Q: What is the target, and where does the binder sit on it?

A: It is a bacterial VRR-NUC domain-containing protein. The site is mostly helical, a patch of leucines bordered by polar and charged side chains.

Q: The target sequence is: MSEKEWMAQVLQLADLLGWLCYHTHDSRRSREGFPDLVLAKAGRRTIFAELKTETGATTPAQDRWIATLRAAGDRVFVWRPADLLEVAQTLRE

The starting design, a 63-residue minibinder, is: GKIYEIIVKGKTYILAEDSMEAKKEFFRSLGFPASMSDENRKFLLSLLKELAAEGKNVEIKEV

Predicted structure:
């Protein structure tokens, strides 16, 4: 599954489960390595998510953003297609 | 197999539960990629049933 197809699946699932979704349309105009998705829902902690293909690696810039956001107390995930069950569970909680 | 009427975001779908082709078309019409596995479609259908039972975002009735 391509990253675009995986993003479409995650966005549709998040929408079904009542989350507002923001994603970058052009990564060339955003800070290098910032997570692909920001998901928000009233009464829930905000989620940052980096989306990867099953075999895709995070870059050093992505790793720095992920670690920094986690250290600040934010929920940050790296989601791959095999994680679909875990993604759905997170979005339902 | 059972046949369901499923309402998602105000749109009505008819789904034969034991038809893999019907499930594929249903999830594609919802915006899910065609490359999604049959295992993931089965999982998502069970999720929709749970959401409907909780009164959340989805309505389902057997027809």
């Amino acid at each position: 599954m391509s990253e675009k197809e995986w993003m479409a699946q995650v966005l549709q699932l998040a929408d079904l489960l009542g989350w507002l979704c923001y994603h970058t349309h052009d990564s060339r105009r955003s800070r290098e390595g910032f997570p692909d998705l920001v998901l928000a829902k009233a009464g829930r902690r905000t989620i940052f998510a980096e989306l990867k293909t099953e075999t895709g690696a995070t870059t050093p810039a992505q790793d720095r953003w992920i670690a920094t956001l986690r250290a600040a107390g934010d929920r940050v995930f790296v989601w791959r297609p095999a994680d679909l069950l875990e993604v759905a569970q997170t979005l339902r909680e | 197999g059972k046949i369901y009427e499923i309402i998602v975001k105000g749109k009505t779908y008819i789904l034969a539960e034991d038809s893999m082709e019907a499930k594929k078309e249903f999830f594609r019409s919802l915006g899910f990629p065609a490359s999604m596995s049959d295992e993931n479609r089965k999982f998502l259908l069970s999720l929709l049933k749970e959401l409907a039972a909780e009164g959340k975002n989805v309505e389902i009735k057997e027809v």

How do they meet?

A: The binder's second helix lays Asn40, Phe43, Leu48 and Leu51 across target Leu16, Leu17, Leu84, Leu85 and Ala88, while its Leu47, Glu50 and Glu54 meet target Arg92. A binder loop, Phe32 to Met36, covers target Glu5, Gln9, Gln12 and Leu13, and binder Lys9 pairs with target Asp15. All structures and outcomes here are computed, so experiments might show something different.

Q: Each step mutates the parent sequence, the best binder so far. What comes of arginine in place of both Leu47 and Glu50?

A: The variant is far less likely to bind, by the model, and has no reliable placement. Leu47 rests against target Arg92 and Glu50 forms a salt bridge with it, so positive charges here probably repel that arginine.

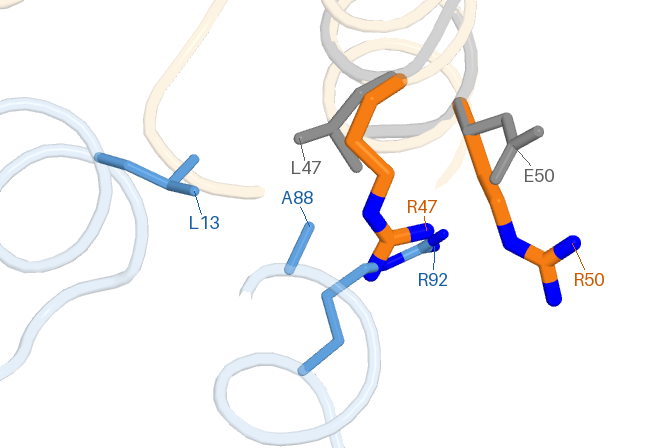
Arginines in place of Leu47 and Glu50, overlaid on the parent's pose, with old side chains gray, new ones orange, and target Leu13, Ala88 and Arg92 blue. The close-ups each come from a single predicted structure, whose polar contacts are dashed; the text follows the consensus of the predictions, so the two can differ.

Q: What about threonine in place of Ile7 and lysine in place of Glu25?

A: The calculation strongly disfavors the pair. Neither original residue has a steady target contact, so contacts don't explain it. The binder's own fold may suffer.

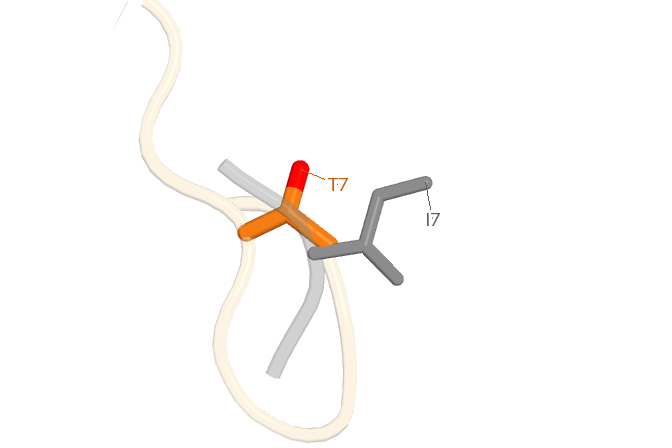
Threonine in place of binder Ile7.

Q: And arginine in place of Asn57?

A: This is predicted to bind more tightly, and it becomes the parent sequence. The loop asparagine has no lasting contact, whereas arginine hydrogen-bonds to the backbone of target Asp15 and Leu16 and lies against Leu16 and Leu17. Its long stem seems to suit the leucines while its tip reaches backbone oxygens.

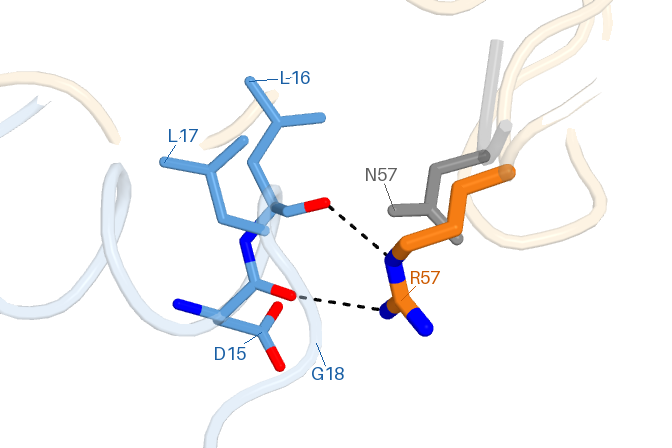
Arginine in place of Asn57, beside target Asp15, Leu16, Leu17 and Gly18.

Q: How about aspartate in place of Ser35, leucine in place of Phe43 and glycine in place of Arg57?

A: The modelled interaction gets weaker, so the parent stays. Aspartate trades a hydrogen bond to target Glu5 for a like charge beside it. Leucine only grazes target Leu84 and Leu85, where phenylalanine covers both and Ala88, and glycine loses the arginine's contacts. Binder Lys9 gains contacts with target Asp15 and Leu16, while binder Pro33 leaves target Ala8. Any of the mutations could contribute.

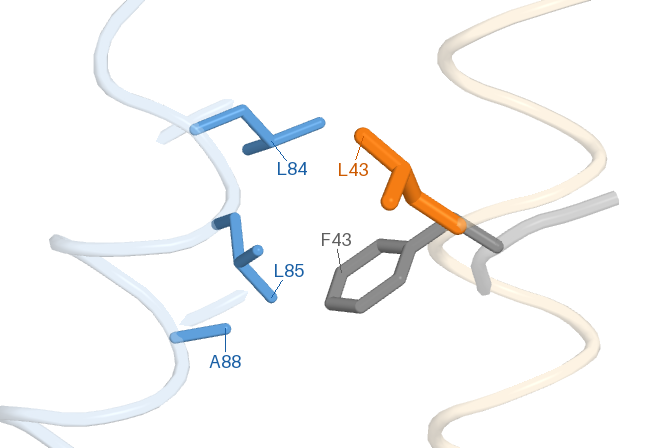
Leucine in place of Phe43, with target Leu84, Leu85 and Ala88.

Q: What follows from leucine in place of Lys23 and aspartate in place of Asn40?

A: The calculation favors this step, and both mutations carry forward. Position 23, in the first helix, stays off the target, and position 40 touches target Leu84 as before. Binder Pro33 gains contact with target Glu5, but that does little to explain the result or separate the mutations.

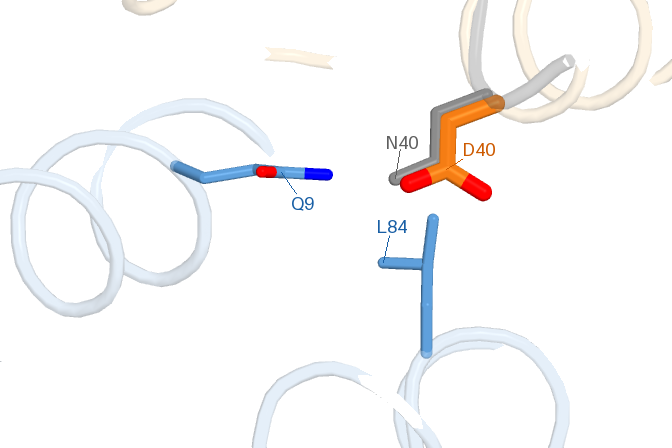
Aspartate in place of Asn40, near target Gln9 and Leu84.

Q: Next, tryptophan in place of Phe32 and lysine in place of Leu47?

A: A much weaker binder is expected, with no dependable bound structure. Phe32 nestles among target Gln9, Gln12 and Leu13, where tryptophan may be too bulky. Lysine would also put a positive charge where leucine meets target Arg92.

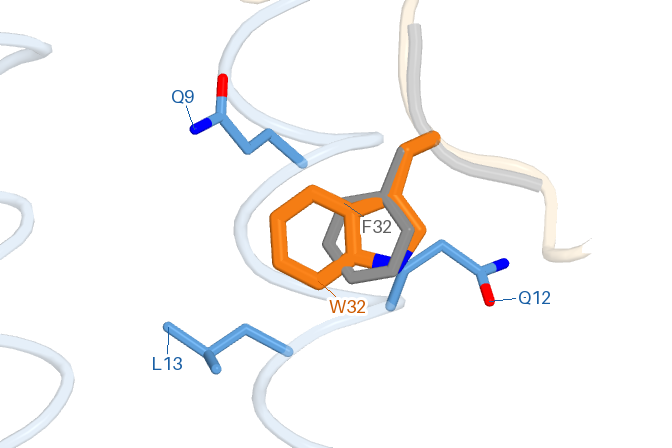
Tryptophan in place of Phe32, overlaid on the parent's pose, with target Gln9, Gln12 and Leu13.

Q: Proline in place of Lys9, with methionine in place of Val58?

A: Binding becomes far less likely, by the model, and the new contacts are uncertain. Proline cannot keep the salt bridge to target Asp15 and may distort the loop. Val58 only brushes target Leu16, and methionine's share is unknown.

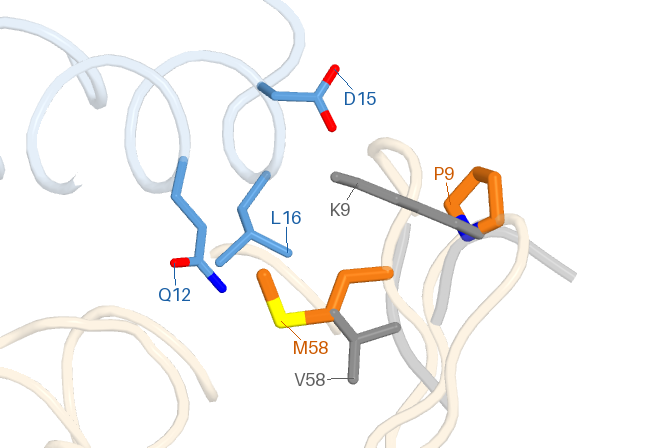
Proline in place of Lys9 and methionine in place of Val58, with target Gln12, Asp15 and Leu16.

Q: Suppose proline in place of Lys9 comes with glutamate in place of Asp40 and leucine in place of Arg57?

A: That is heavily disfavored by the calculation, which cannot settle on a complex. Proline gives up the charge pairing with target Asp15, and leucine cannot make arginine's hydrogen bonds to the target backbone. The longer acid beside target Leu84 cannot be judged separately.

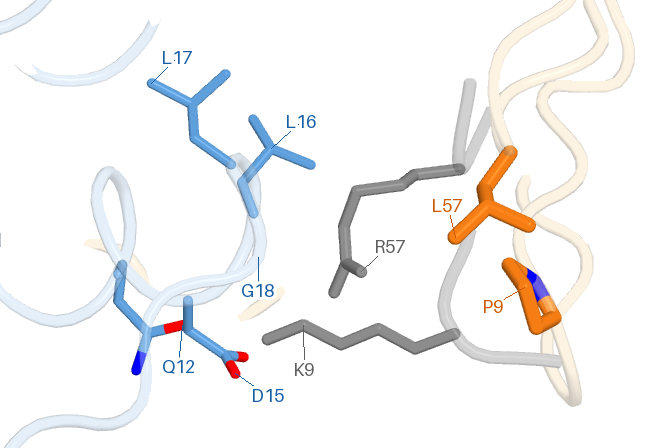
Leucine in place of Arg57 and proline in place of Lys9, overlaid on the parent's pose, near target Asp15, Leu16 and Leu17.

Q: What of isoleucine in place of Leu30, glutamate in place of Leu48 and phenylalanine in place of Glu54?

A: The variant is predicted to bind far more weakly, and its position is unclear. Glutamate would press a charge against target Leu16, which Leu48 covers, and phenylalanine forfeits a salt bridge with target Arg92. The change at Leu30, which skims target Gln12, may also matter.

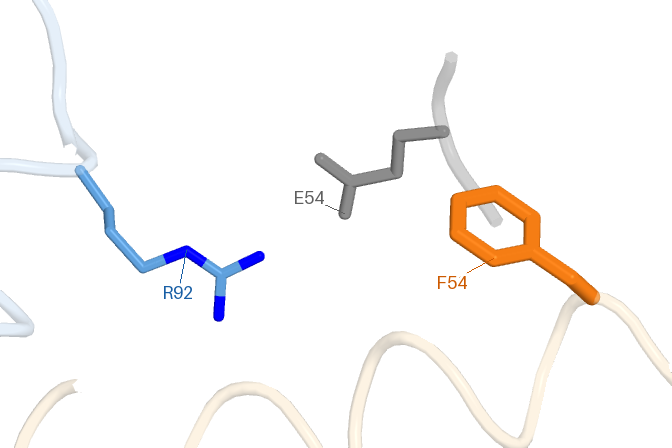
Phenylalanine in place of Glu54, overlaid on the parent's pose, beside target Arg92.

Q: And arginine in place of Ser35 with methionine in place of Arg57?

A: This is expected to be a weaker binder. Arg35 makes a salt bridge with target Glu5, where serine has a hydrogen bond, and binder Lys9 settles against target Asp15. But methionine keeps only the contact with target Leu17, and losing the backbone hydrogen bonds plausibly outweighs those gains.

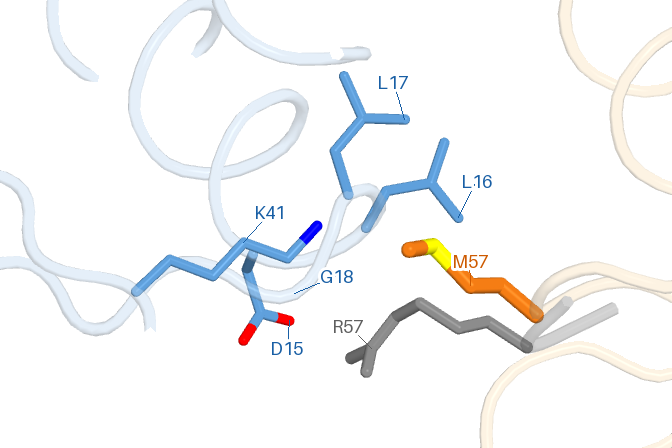
Methionine in place of Arg57, with target Asp15, Leu16, Leu17, Gly18 and Lys41.

Q: How does the binder fare with tyrosine in place of Phe32, asparagine in place of Glu54 and isoleucine in place of Arg57?

A: The modelled interaction gets much weaker, leaving no trustworthy arrangement. The mutations remove a charge partner for target Arg92 and the hydrogen bonds to target Asp15 and Leu16. Tyrosine also adds a hydroxyl that may fit poorly near target Leu13.

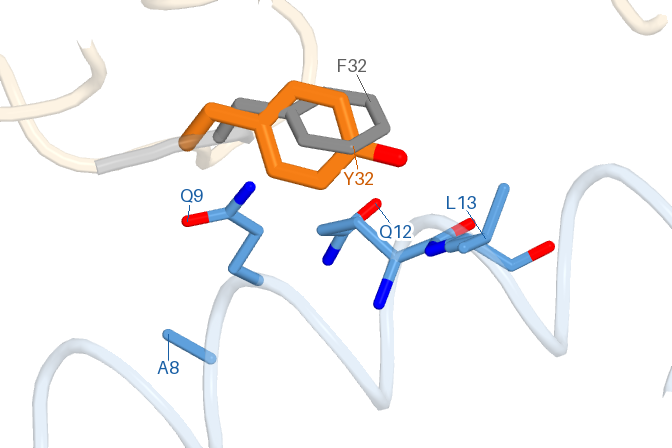
Tyrosine in place of Phe32, overlaid on the parent's pose, with target Ala8, Gln9, Gln12 and Leu13.

Q: What does serine in place of Leu30 do alone?

A: It makes binding far less likely, by the model. Leucine's faint contact with target Gln12 hardly accounts for that. Leu30 sits in the first helix and may support the binder's core or the nearby Phe32 loop, which a small polar residue would do poorly.

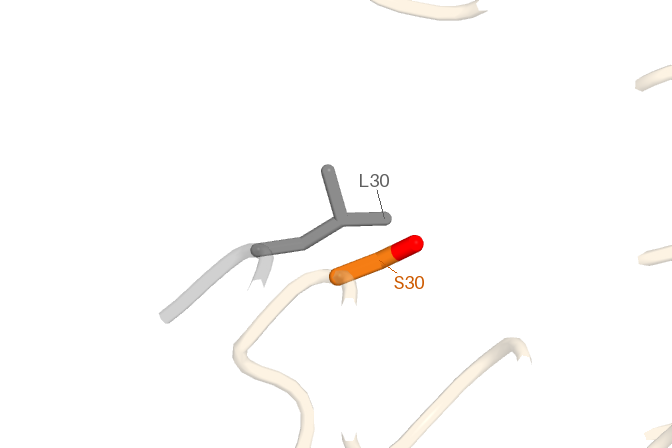
Serine in place of binder Leu30.

Q: Now isoleucine in place of Val8, arginine in place of Lys9 and tyrosine in place of Phe32?

A: The calculation strongly disfavors them and yields no clear complex. In the parent, Val8 grazes target Leu16, Lys9 pairs with target Asp15, and Phe32 lies against target Gln9, Gln12 and Leu13. All the changes are conservative. Tyrosine is a suspect because it recurs from another disfavored variant, but it is not isolated.

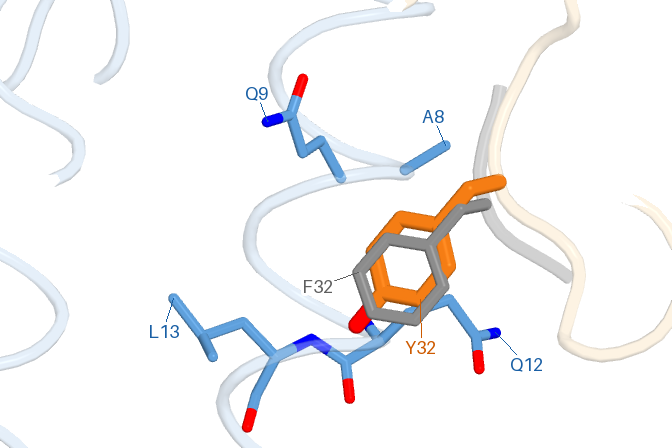
Tyrosine in place of Phe32, set on the parent's pose among target Ala8, Gln9, Gln12 and Leu13.

Q: What about aspartate in place of Glu54, histidine in place of Arg57 and threonine in place of Val58?

A: Much weaker binding is predicted, without a reliable view of the new contacts. Aspartate may fall short of target Arg92, and histidine of the target backbone. Threonine adds polarity where valine lightly meets target Leu16.

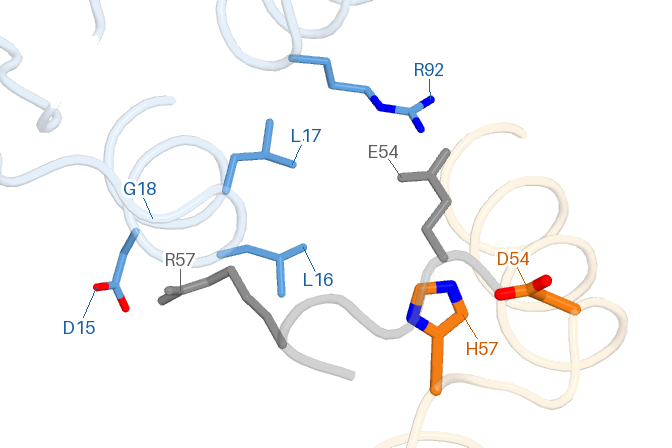
Histidine in place of Arg57 and aspartate in place of Glu54, overlaid on the parent's pose, with target Asp15, Leu16, Leu17 and Arg92.

Q: And arginine in place of Lys9, glutamate in place of Arg28 and glutamine in place of Val63?

A: This variant is more likely to bind, by the model, and becomes the parent sequence. Arg9 keeps the salt bridge with target Asp15 and adds a hydrogen bond to target Gln12, while binder Phe32 gains contact with target Leu16. Arginine's broad tip may help by serving both partners, though positions 28 and 63, off the interface before and after, could contribute indirectly.

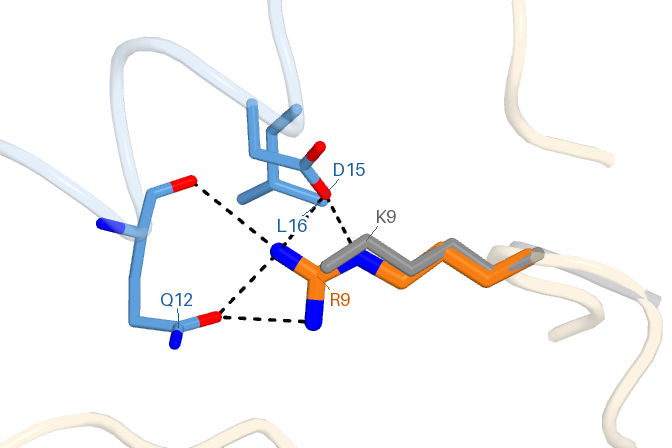
Arginine in place of Lys9, with target Gln12, Asp15 and Leu16.

Q: What happens with lysine in place of Arg9, glutamate in place of Asp40 and lysine in place of Glu50?

A: The modelled interaction weakens sharply, and the placement becomes uncertain. Lysine at 9 probably loses the bond to target Gln12, though earlier parents tolerate it. Reversing the charge that pairs with target Arg92 seems a likelier cause, with glutamate beside target Leu84 another possibility.

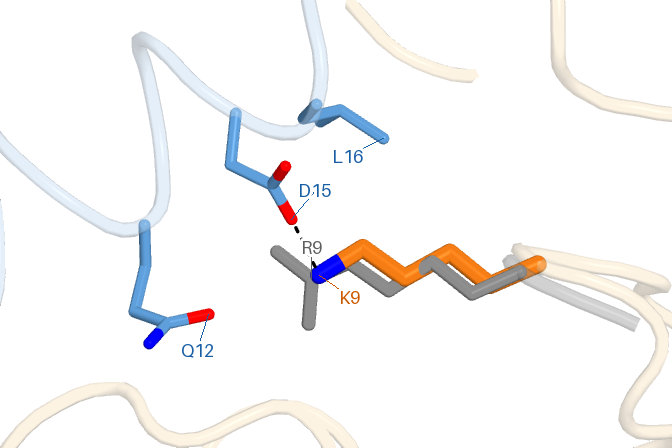
Lysine in place of Arg9, near target Gln12, Asp15 and Leu16.

Q: Threonine in place of Asp40, by itself?

A: It is predicted to bind more weakly. Both residues touch target Leu84, so the contacts offer no explanation. Aspartate may simply suit this part of the binder's helix better than a branched threonine.

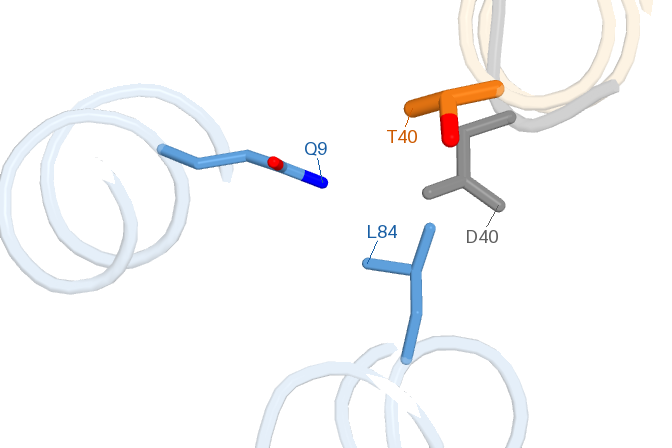
Threonine in place of Asp40, with target Gln9 and Leu84.

Q: How about tyrosine in place of Leu30 and proline in place of Leu47?

A: A far weaker binder is expected, with no settled position. Proline likely disrupts the second helix where leucine meets target Arg92. Leu30 has only a glancing contact with target Gln12, but tyrosine there may crowd the binder's interior.

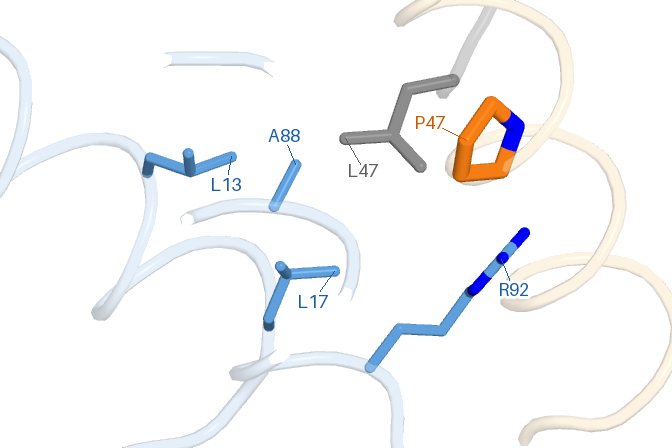
Proline in place of Leu47, with target Leu13, Leu17, Ala88 and Arg92.

Q: And glutamine in place of Pro33, proline in place of Glu50 and phenylalanine in place of Arg57?

A: The step is strongly disfavored by the calculation, and no dependable complex emerges. Glutamine may loosen the loop that rests on target Glu5, Ala8 and Gln9. Proline removes a salt bridge to target Arg92 and may kink the helix, while phenylalanine's ring cannot replace arginine's hydrogen bonds.

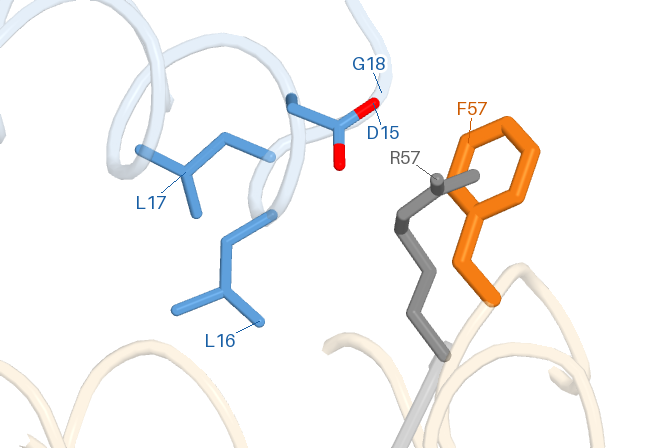
Phenylalanine in place of Arg57, beside target Asp15, Leu16, Leu17 and Gly18.

Q: Which design comes out best overall?

A: The one carrying Arg9, Leu23, Glu28, Asp40, Arg57 and Gln63. It is predicted to bind far more tightly than the start, with a confidently modelled interface.

Its sequence is: GKIYEIIVRGKTYILAEDSMEALKEFFESLGFPASMSDEDRKFLLSLLKELAAEGKRVEIKEQ

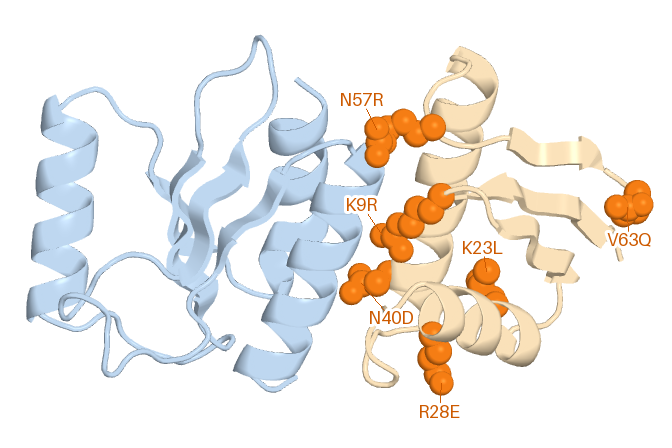
The final complex, with the target pale blue, the binder pale orange and side chains that differ from the start as orange spheres.

Q: So what does this target want from a binder?

A: The predictions favor a hydrophobic center, with binder Phe32, Phe43, Leu48 and Leu51 over the target's leucines, and Pro33 and Ser35 near target Glu5. At the rim they favor long charged side chains: Arg57 reaching the backbone of target Asp15 and Leu16, Arg9 spanning target Gln12 and Asp15, and Glu50 and Glu54 joining Leu47 around target Arg92. Single mutations support Arg57 over asparagine, Asp40 over threonine and Leu30 over serine. The rest is inferred from contacts and combined changes.

They disfavor variants with positive charge facing target Arg92, acids against target Glu5 or Leu16, larger rings at binder position 32, proline in the second helix or at position 9, or a replacement for Arg57. They also favor keeping Leu30, a reminder that a residue can matter with little target contact.